# A nanobody against an electron transfer flavoprotein domain-containing protein

The starting design is a 113-residue nanobody (VHH), modelled against a largely helical patch on its target, an electron transfer flavoprotein alpha/beta-subunit N-terminal domain-containing protein from Actinomycetota. All structures and changes in binding described here are computational predictions, and none has been checked by measurement.

Target sequence: MKTCYVLAITSSSAFLEIETVSNVARTLKILHDIAGGQEFIVAVAPANEPQLRQTLASSTAQITIIGVDPTNASALHLALKSHFNGADAVLIVDASYGLVSKEQILRTLDSLSANIDAVRPVLPFTETLKIIEKDSVVKATLDRTTVKRVSTPELIRVSAIADSKSDQGWFLPLKSAARTLQIESDSKITRINSDRDIALSALLLQ

Starting nanobody: QVQLVESGGGLVQPGRSLRLSCAASGYTGSFYRMAWYRQAPGKQRELVASIWRNGNTNYADSVKGRFTISRDNGKNTVYLQMNSLKPEDTAVYYCNVNASDYWGQGTQVTVSS

Folding the sequences together gives this model.
């Protein structure tokens, strides 16, 4: 099974550093190891492309940079189509998950069986969640079994990518008939959105 | 401690076949992917073939149709059947588990007339 590997720069937090290594550099090394010298793709909004190129200046990885906002599923799909090169599946890693592990990426890849079209790591919420209305009035307790924390990566069969609008997609639009598998994410693998998240991530690396 | 023991290399004439094997031990996680790499003198190590626990395979273009990777999940052993060998297949062959940084000593394959 041929896989198209994609690193998605979804925000500038991908350039933040945990213990002197940027999240981009950390995830790039993992993909380079797994890809075994195969060229892979980095998707970045045009405004962030100069910073990406500066971050990658010392890299020996074989990469293709595409200037597209990877948070726009239809735009990302359109930009990736010509880069699939006969791939059977697309693996997309969000570079803002600075502690994403080789093990989680491998486990995601290994979980794509013949009857599964997409594999998605998730975490449950363990907290009580309340729906809050105007004036801080509690409306209800949210049933936390109906919601999940999104993790990374996402693995999708190319044949299951929808041509247009889909509410089921994370990175890529997904056909309504596509069969998805959720797998358990490592609890350390959370999206970095702040300097506090960087400090916490540094402690989790110890 | 991960241990990787490659065997089955040798000196063969062009057009002949070899079968490599590698036993992996000491890995505490699941063996998701087993792979063969090779390194010729003065060149970088390159991925030759990989096989996943679910049976999915991938091959470098230079070996597709000539080489076949297989695994025995019960023995944590990976095999490489190399048919129609060419002089450009001459290299040290290494097995690898889970794209790790652990490498064995490798097994030498030499294809020459």
């Amino acid at each position: 099974m041929k896989t198209c590997y994609v690193l998605a720069i979804t925000s500038s937090s991908a350039f933040l550093e945990i213990e002197t290594v940027s999240n981009v550099a950390r995830t790039l090394k993992i993909l380079h190891d797994i890809a075994g010298g195969q060229e892979f793709i980095v998707a970045v909004a045009p405004a962030n492309e100069p910073q990406l190129r500066q971050t990658l200046a010392s890299s020996t990885a074989q990469i293709t940079i595409i200037g597209v906002d990877p948070t726009n599923a239809s735009a990302l799909h359109l930009a990736l189509k010509s880069h699939f090169n006969g791939a059977d599946a697309v693996l997309i890693v969000d570079a803002s998950y600075g502690l994403v592990s080789k093990e989680q990426i491998l486990r995601t890849l290994d979980s794509l069986s013949a009857n599964i079209d997409a594999v998605r790591p998730v975490l449950p919420f363990t907290e009580t969640l309340k729906i809050i209305e105007k004036d801080s009035v509690v409306k209800a307790t949210l049933d936390r079994t109906t919601v999940k924390r999104v993790s990374t990566p996402e693995l999708i069969r190319v044949s299951a990518i929808a041509d247009s609008k889909s509410d089921q997609g994370w990175f890529l639009p997904l056909k309504s008939a596509a069969r998805t598998l959720q797998i358990e994410s490592d609890s350390k693998i959370t999206r970095i959105n702040s300097d506090r998240d960087i400090a916490l991530s540094a402690l989790l690396l110890q | 401690q991960v241990q990787l023991v490659e065997s089955g290399g040798g000196l063969v004439q062009p057009g002949r076949s070899l079968r490599l094997s590698c036993a992996a031990s000491g890995y505490t996680g699941s063996f998701y992917r087993m792979a063969w790499y090779r390194q010729a003198p003065g060149k970088q190590r390159e991925l030759v073939a990989s096989i996943w626990r679910n049976g999915n395979t991938n091959y470098a273009d230079s070996v597709k149709g000539r080489f076949t990777i297989s695994r025995d999940n019960g023995k944590n052993t990976v095999y490489l059947q190399m048919n129609s060998l060419k002089p450009e297949d001459t290299a040290v062959y290494y097995c690898n588990v889970n794209a790790s940084d652990y490498w064995g000593q490798g097994t030498q394959v030499t294809v020459s007339s």

Residues are numbered sequentially along each chain, not by an antibody scheme. In CDR1, the nanobody's Tyr32 lies against target Glu103, Leu106, Arg107 and Asp110 and hydrogen bonds to Glu103, while Arg33 hydrogen bonds to the backbone of target Ile34.

In CDR2, Trp52 rests on target Leu106, Leu109 and Asp110. Arg53 forms a salt bridge and a backbone hydrogen bond with Asp110, Asn54 hydrogen bonds to the target backbone at Asp110 and Leu112, and Thr57 pairs backbone to backbone with target Met1.

In CDR3, Asn98 meets target Leu106. Ala99 sits against target Asp33 and Ile34, with a backbone hydrogen bond to target Lys102, and the nanobody's Asp101 lies near the like charge of Asp33.

Each candidate is made from, and compared with, the parent sequence, meaning the best design up to that point. All substitutions are in the nanobody.

## N54R/N56Y

The CDR2 pair N54R/N56Y underperforms the parent sequence in silico by a wide margin. In the parent, Asn54 hydrogen bonds to the target backbone at Asp110 and Leu112, and Asn56 only grazes target Met1 and Leu112. The candidate cannot be placed reliably, so its contacts are unknown. Two larger side chains may crowd this loop, but neither can be blamed individually.

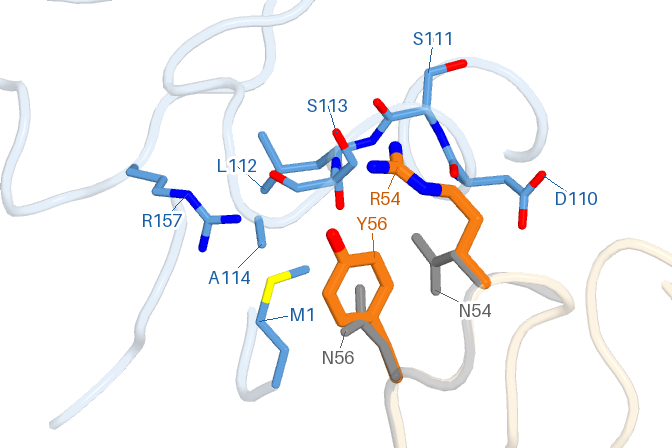
N54R/N56Y laid onto the parent's pose near target Met1, Asp110 and Leu112, with old side chains in gray, new ones in orange and target residues in blue. In every panel, a dashed line is a polar contact in that particular model; the description keeps to bonds found in a majority of the models.

## A99V

A99V, in CDR3, underperforms in silico. Valine keeps the backbone hydrogen bond to target Lys102, but lies against target Asp33 and Lys102 where alanine lay against Asp33 and Ile34. The nanobody's Arg33 also loses its hydrogen bond to Ile34. The branched side chain probably needs more room than is available, a cost not offset by Asp101 moving clear of target Asp33.

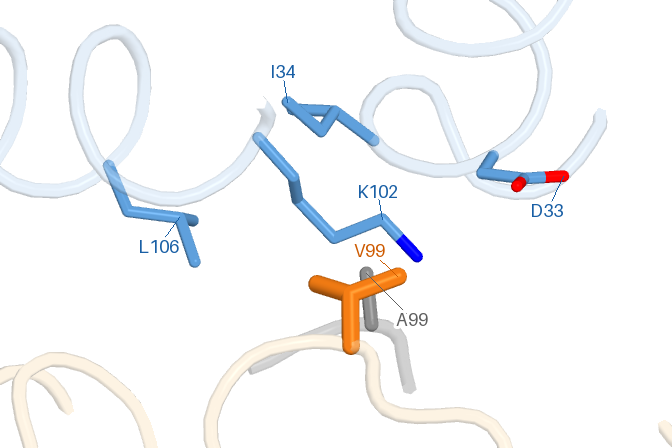
A99V beside target Asp33, Ile34, Lys102 and Leu106.

## Y32R/N54T

Combining Y32R in CDR1 with N54T in CDR2 gives a candidate that underperforms severely in silico. It replaces both the ring that covers the target helix from Glu103 to Asp110 and the amide that bonds to the backbone at the end of that helix. No dependable pose emerges, and the effects of the two substitutions cannot be separated.

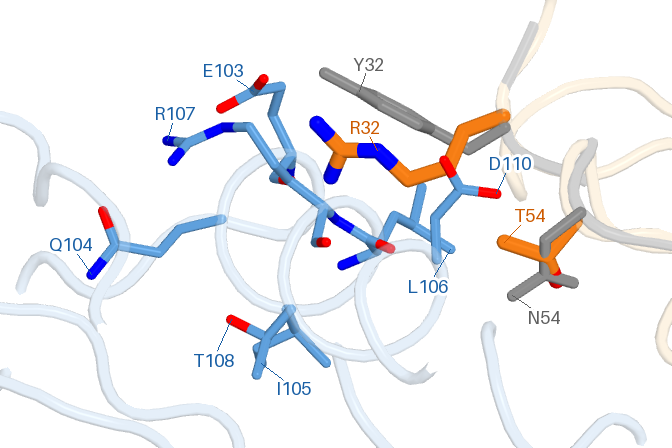
Y32R/N54T laid onto the parent's pose, with target Glu103, Leu106, Arg107 and Asp110.

## D101R

With D101R in CDR3, the candidate performs on a par with the parent sequence in silico. Reversing the charge might be expected to turn repulsion from target Asp33 into attraction. Instead the nanobody adopts a different pose, in which Arg101 forms a salt bridge and a backbone hydrogen bond with target Glu17 and bonds to the backbone of target Thr20. These contacts bring no net gain, and Asp101 is retained.

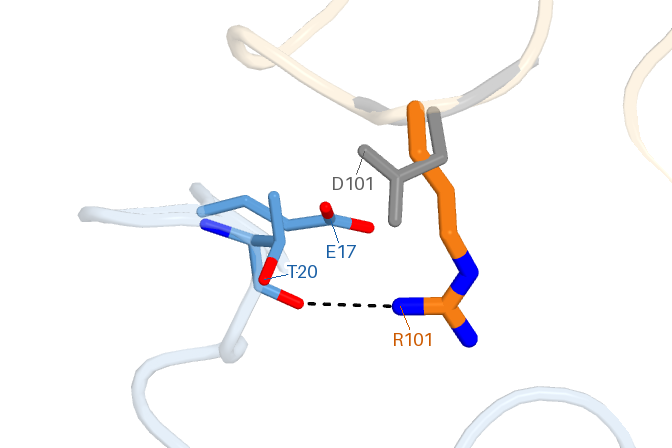
D101R near target Glu17 and Thr20, with the parent nanobody laid onto the new pose.

## Y32F

Y32F removes only a hydroxyl group, yet underperforms heavily in silico. Phenylalanine covers the same target residues as tyrosine (Glu103, Leu106, Arg107 and Asp110) but cannot hydrogen bond to Glu103. The neighbouring Arg33 loses its bond to target Ile34 as well. A large ring without a polar anchor may sit poorly here, although the contacts do not show which loss matters more.

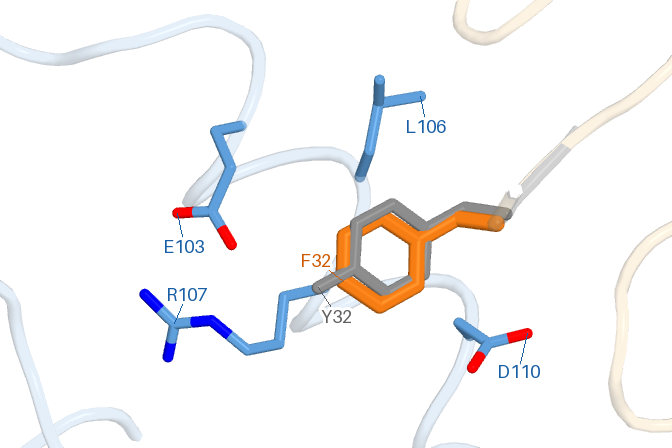
Y32F against target Glu103, Leu106, Arg107 and Asp110.

## A99E

In silico, A99E underperforms the parent sequence by a long way. Glutamate keeps the contact with target Ile34 and the backbone bond to Lys102, but no longer rests on target Asp33. As with valine, the nanobody's Arg33 lets go of Ile34 and Asp101 moves away from Asp33. Extra bulk again seems disruptive, and adding a negative charge near a target aspartate may explain the greater penalty.

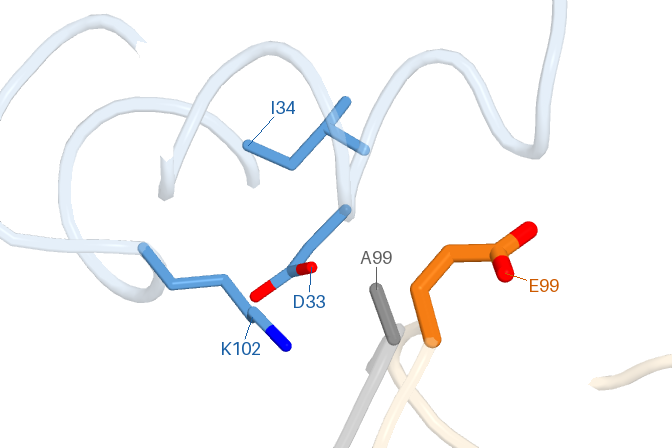
A99E beside target Asp33, Ile34 and Lys102.

## N54L

N54L roughly matches the parent sequence in silico. Leucine cannot make the side-chain hydrogen bonds that Asn54 offers the target backbone at Asp110 and Leu112. The pose shifts, leaving Leu54 without any persistent target contact. Those bonds therefore appear dispensable in the shifted arrangement, though the contacts do not reveal what compensates. The parent keeps Asn54.

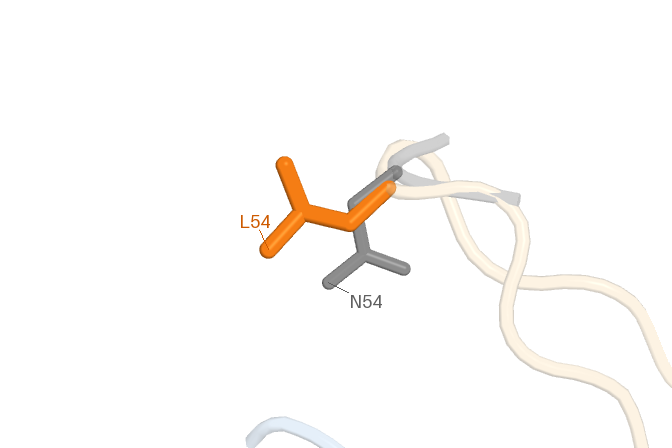
N54L with the parent nanobody laid onto the new pose, where no target residue is close enough to be drawn.

## Y32D/N56Y

The Y32D/N56Y candidate underperforms drastically in silico. Its position on the target is too uncertain for contacts to be assigned. Aspartate would replace Tyr32's broad packing surface with a negative charge near target Glu103 and Asp110, which is plausibly unfavorable. Tyrosine also adds bulk at position 56, by target Met1 and Leu112, so the cause remains ambiguous.

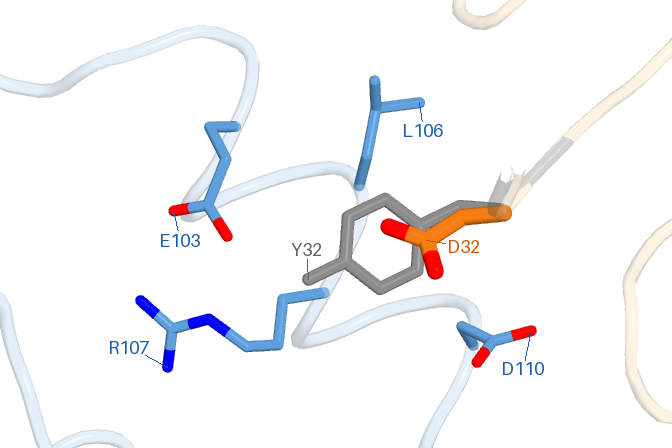
Y32D laid onto the parent's pose, with target Glu103, Leu106, Arg107 and Asp110.

## R33Y

Substituting R33Y in CDR1 makes the nanobody underperform in silico. Arginine's long, flexible side chain reaches the backbone of target Ile34 and hydrogen bonds to it, whereas the stiffer tyrosine only brushes target Ile34 and Leu106. Losing that bond is a likely cause, and the same loss accompanies A99V, A99E and Y32F.

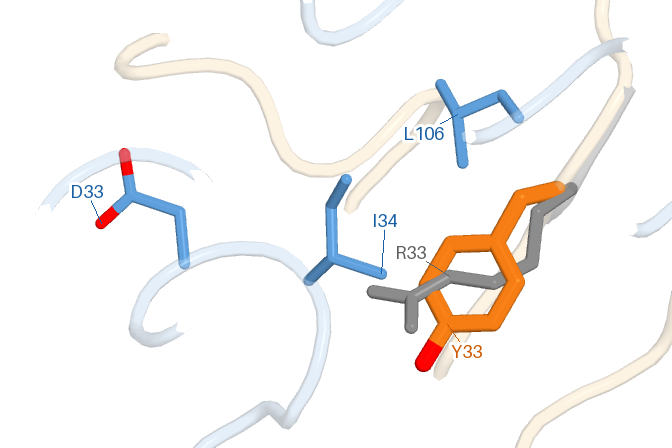
R33Y near target Asp33, Ile34 and Leu106.

## N54G

N54G underperforms sharply in silico. Glycine has no side chain to bond with the target backbone at Asp110 and Leu112, and the model settles on no reliable pose. Lost hydrogen bonds cannot be the whole explanation, because leucine gives them up without a penalty. Glycine's flexibility may additionally loosen CDR2.

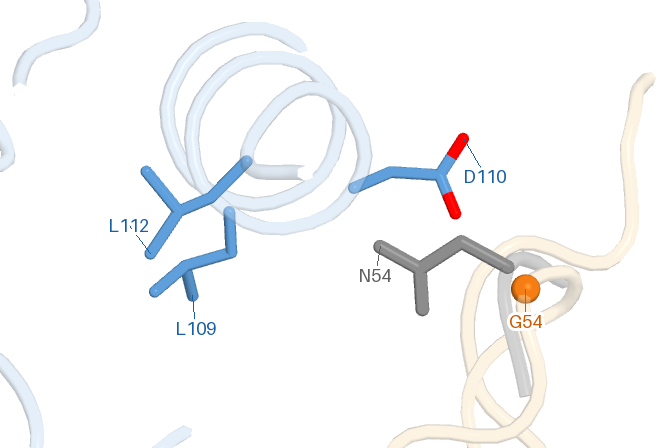
N54G near target Leu109, Asp110 and Leu112.

## Y32H

Y32H also alters a single side chain, and it greatly underperforms the parent sequence in silico. Histidine is smaller and more polar than tyrosine and may cover target Leu106 and its neighbours less well. With no trustworthy pose for the candidate, this is only a chemical inference.

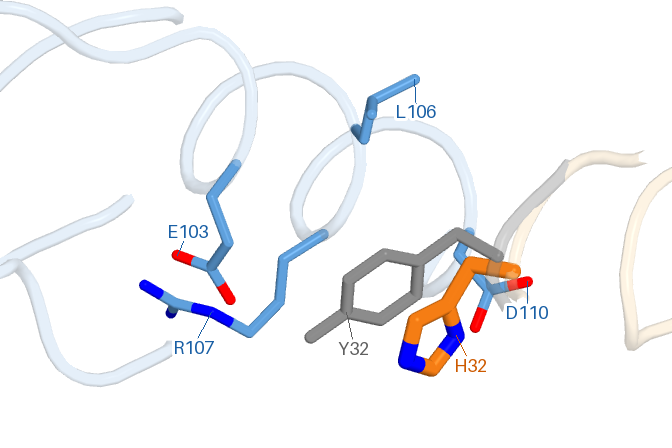
Y32H laid onto the parent's pose, with target Glu103, Leu106, Arg107 and Asp110.

## S100D

S100D, in CDR3, outperforms the parent sequence in silico. Serine makes only glancing contact with target Lys102, whereas aspartate forms a salt bridge with it. The nanobody's Asp101 also ceases to sit near target Asp33. Both changes should improve the electrostatics, and either may contribute. S100D is carried into the parent sequence.

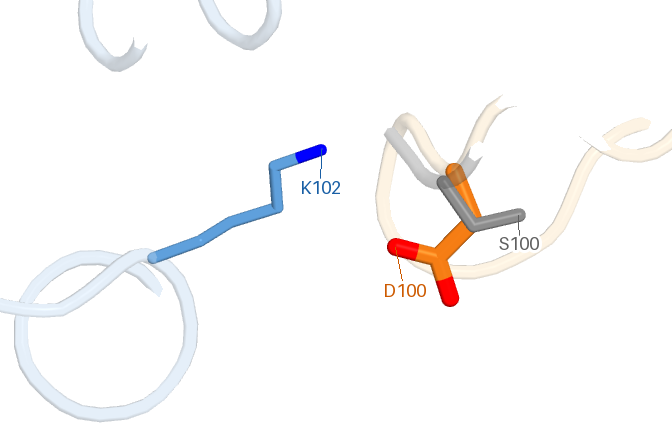
S100D beside target Lys102.

## W52L/T57D

Added to the S100D parent, the CDR2 pair W52L/T57D outperforms it in silico. Trp52 spans target Leu106, Leu109 and Asp110, while the smaller Leu52 rests on Leu109 alone. Asp57 preserves the backbone pairing with target Met1, which needs no particular side chain.

Elsewhere, the nanobody's Arg33 gains contact with target Leu106, but Tyr32 loses its hydrogen bond to Glu103 and Asp100 its salt bridge to Lys102. Removing the bulky indole may let the loops settle differently, yet the contacts do not clearly explain the gain, and neither substitution is tested alone. Both are carried forward.

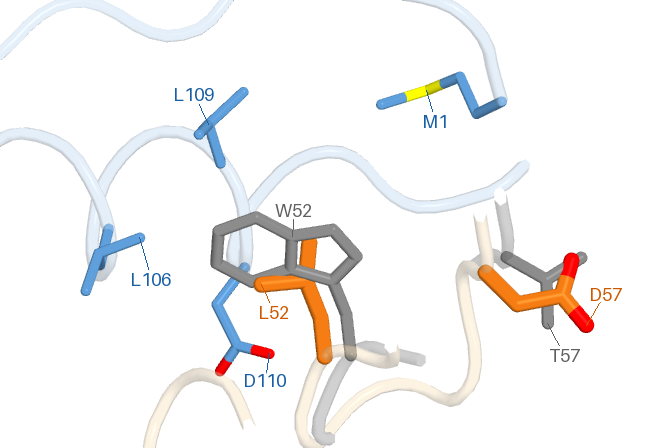
W52L/T57D with target Met1, Leu106, Leu109 and Asp110.

## Y32I

On the S100D/W52L/T57D parent, Y32I outperforms in silico. Tyr32 here still touches target Glu103, Leu106, Arg107 and Asp110 but has already lost its hydrogen bond. Isoleucine narrows the contact to Leu106 and Asp110. A compact nonpolar side chain may fit against Leu106 better than an unanchored ring, which would agree with the phenylalanine result. The benefit could depend on the preceding substitutions. Ile32 joins the parent sequence.

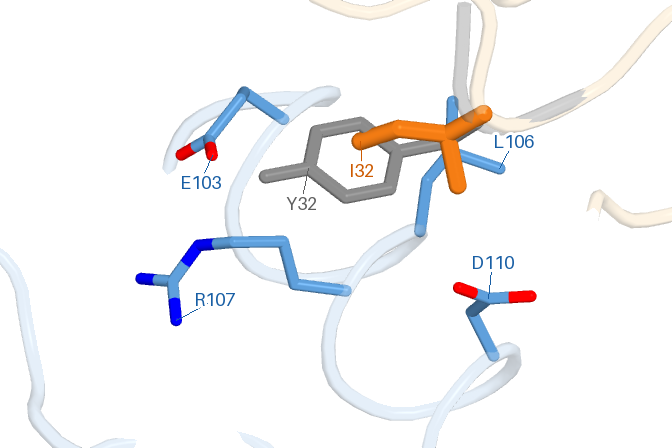
Y32I with target Glu103, Leu106, Arg107 and Asp110.

## I32K

I32K underperforms the updated parent sequence in silico, and the gap is large. Lysine could in principle pair with target Glu103 or Asp110, but the candidate yields no credible pose. Giving up isoleucine's nonpolar contact with target Leu106 and placing a positive charge near target Arg107 are both possible causes. Ile32 stays.

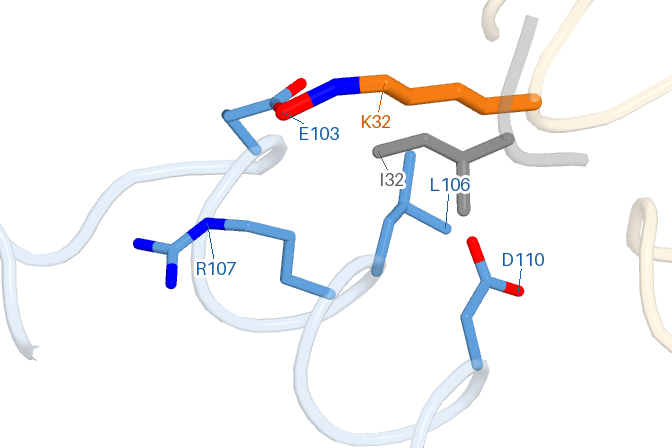
I32K laid onto the parent's pose, with target Glu103, Leu106, Arg107 and Asp110.

## The resulting design

The best design is Y32I/W52L/T57D/S100D, which far outperforms the starting nanobody in silico and has a confidently predicted interface.

Final nanobody: QVQLVESGGGLVQPGRSLRLSCAASGYTGSFIRMAWYRQAPGKQRELVASILRNGNDNYADSVKGRFTISRDNGKNTVYLQMNSLKPEDTAVYYCNVNADDYWGQGTQVTVSS

Beyond the contacts already described, its framework residue Leu47 lies against target Gly36 and pairs with its backbone. The nanobody's Asn56 and Asn58 rest on target Met1, and Asn56 also hydrogen bonds to the backbone of target Leu112.

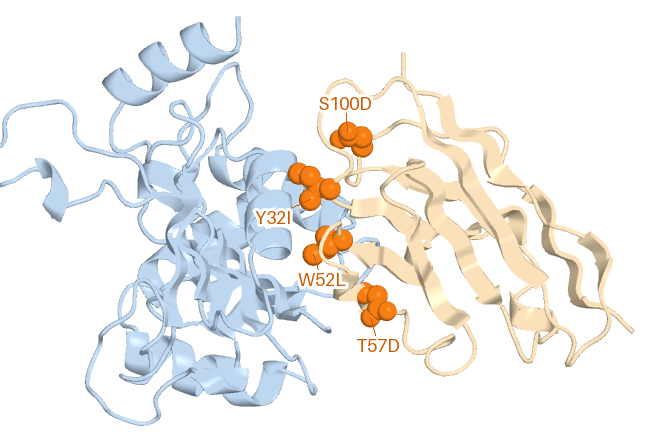
The whole final complex, with the target in pale blue, the nanobody in pale orange and side chains that differ from the start as orange spheres.

## What the predictions favor against this target

The predictions favor compact nonpolar side chains against the target's Leu106 and Leu109: isoleucine at nanobody position 32 and leucine at 52, the latter tested only with Asp57. Arg33 and Asn98 help cover Leu106.

Polar contacts surround this patch. Nanobody Arg53 pairs with target Asp110, Arg33 reaches the backbone of Ile34, and Asn54 and Asn56 bond to the backbone around Leu112, while positions 47, 57 and 99 contribute main-chain hydrogen bonds. Position 99 is best kept small. Aspartate is favored at 100, although its salt bridge to target Lys102 does not persist in the final model.

The predictions argue against phenylalanine, histidine or lysine at nanobody position 32, tyrosine at 33, glycine at 54, and valine or glutamate at 99. Arginine and aspartate at 32 are also suspect, though each is tested only alongside another substitution.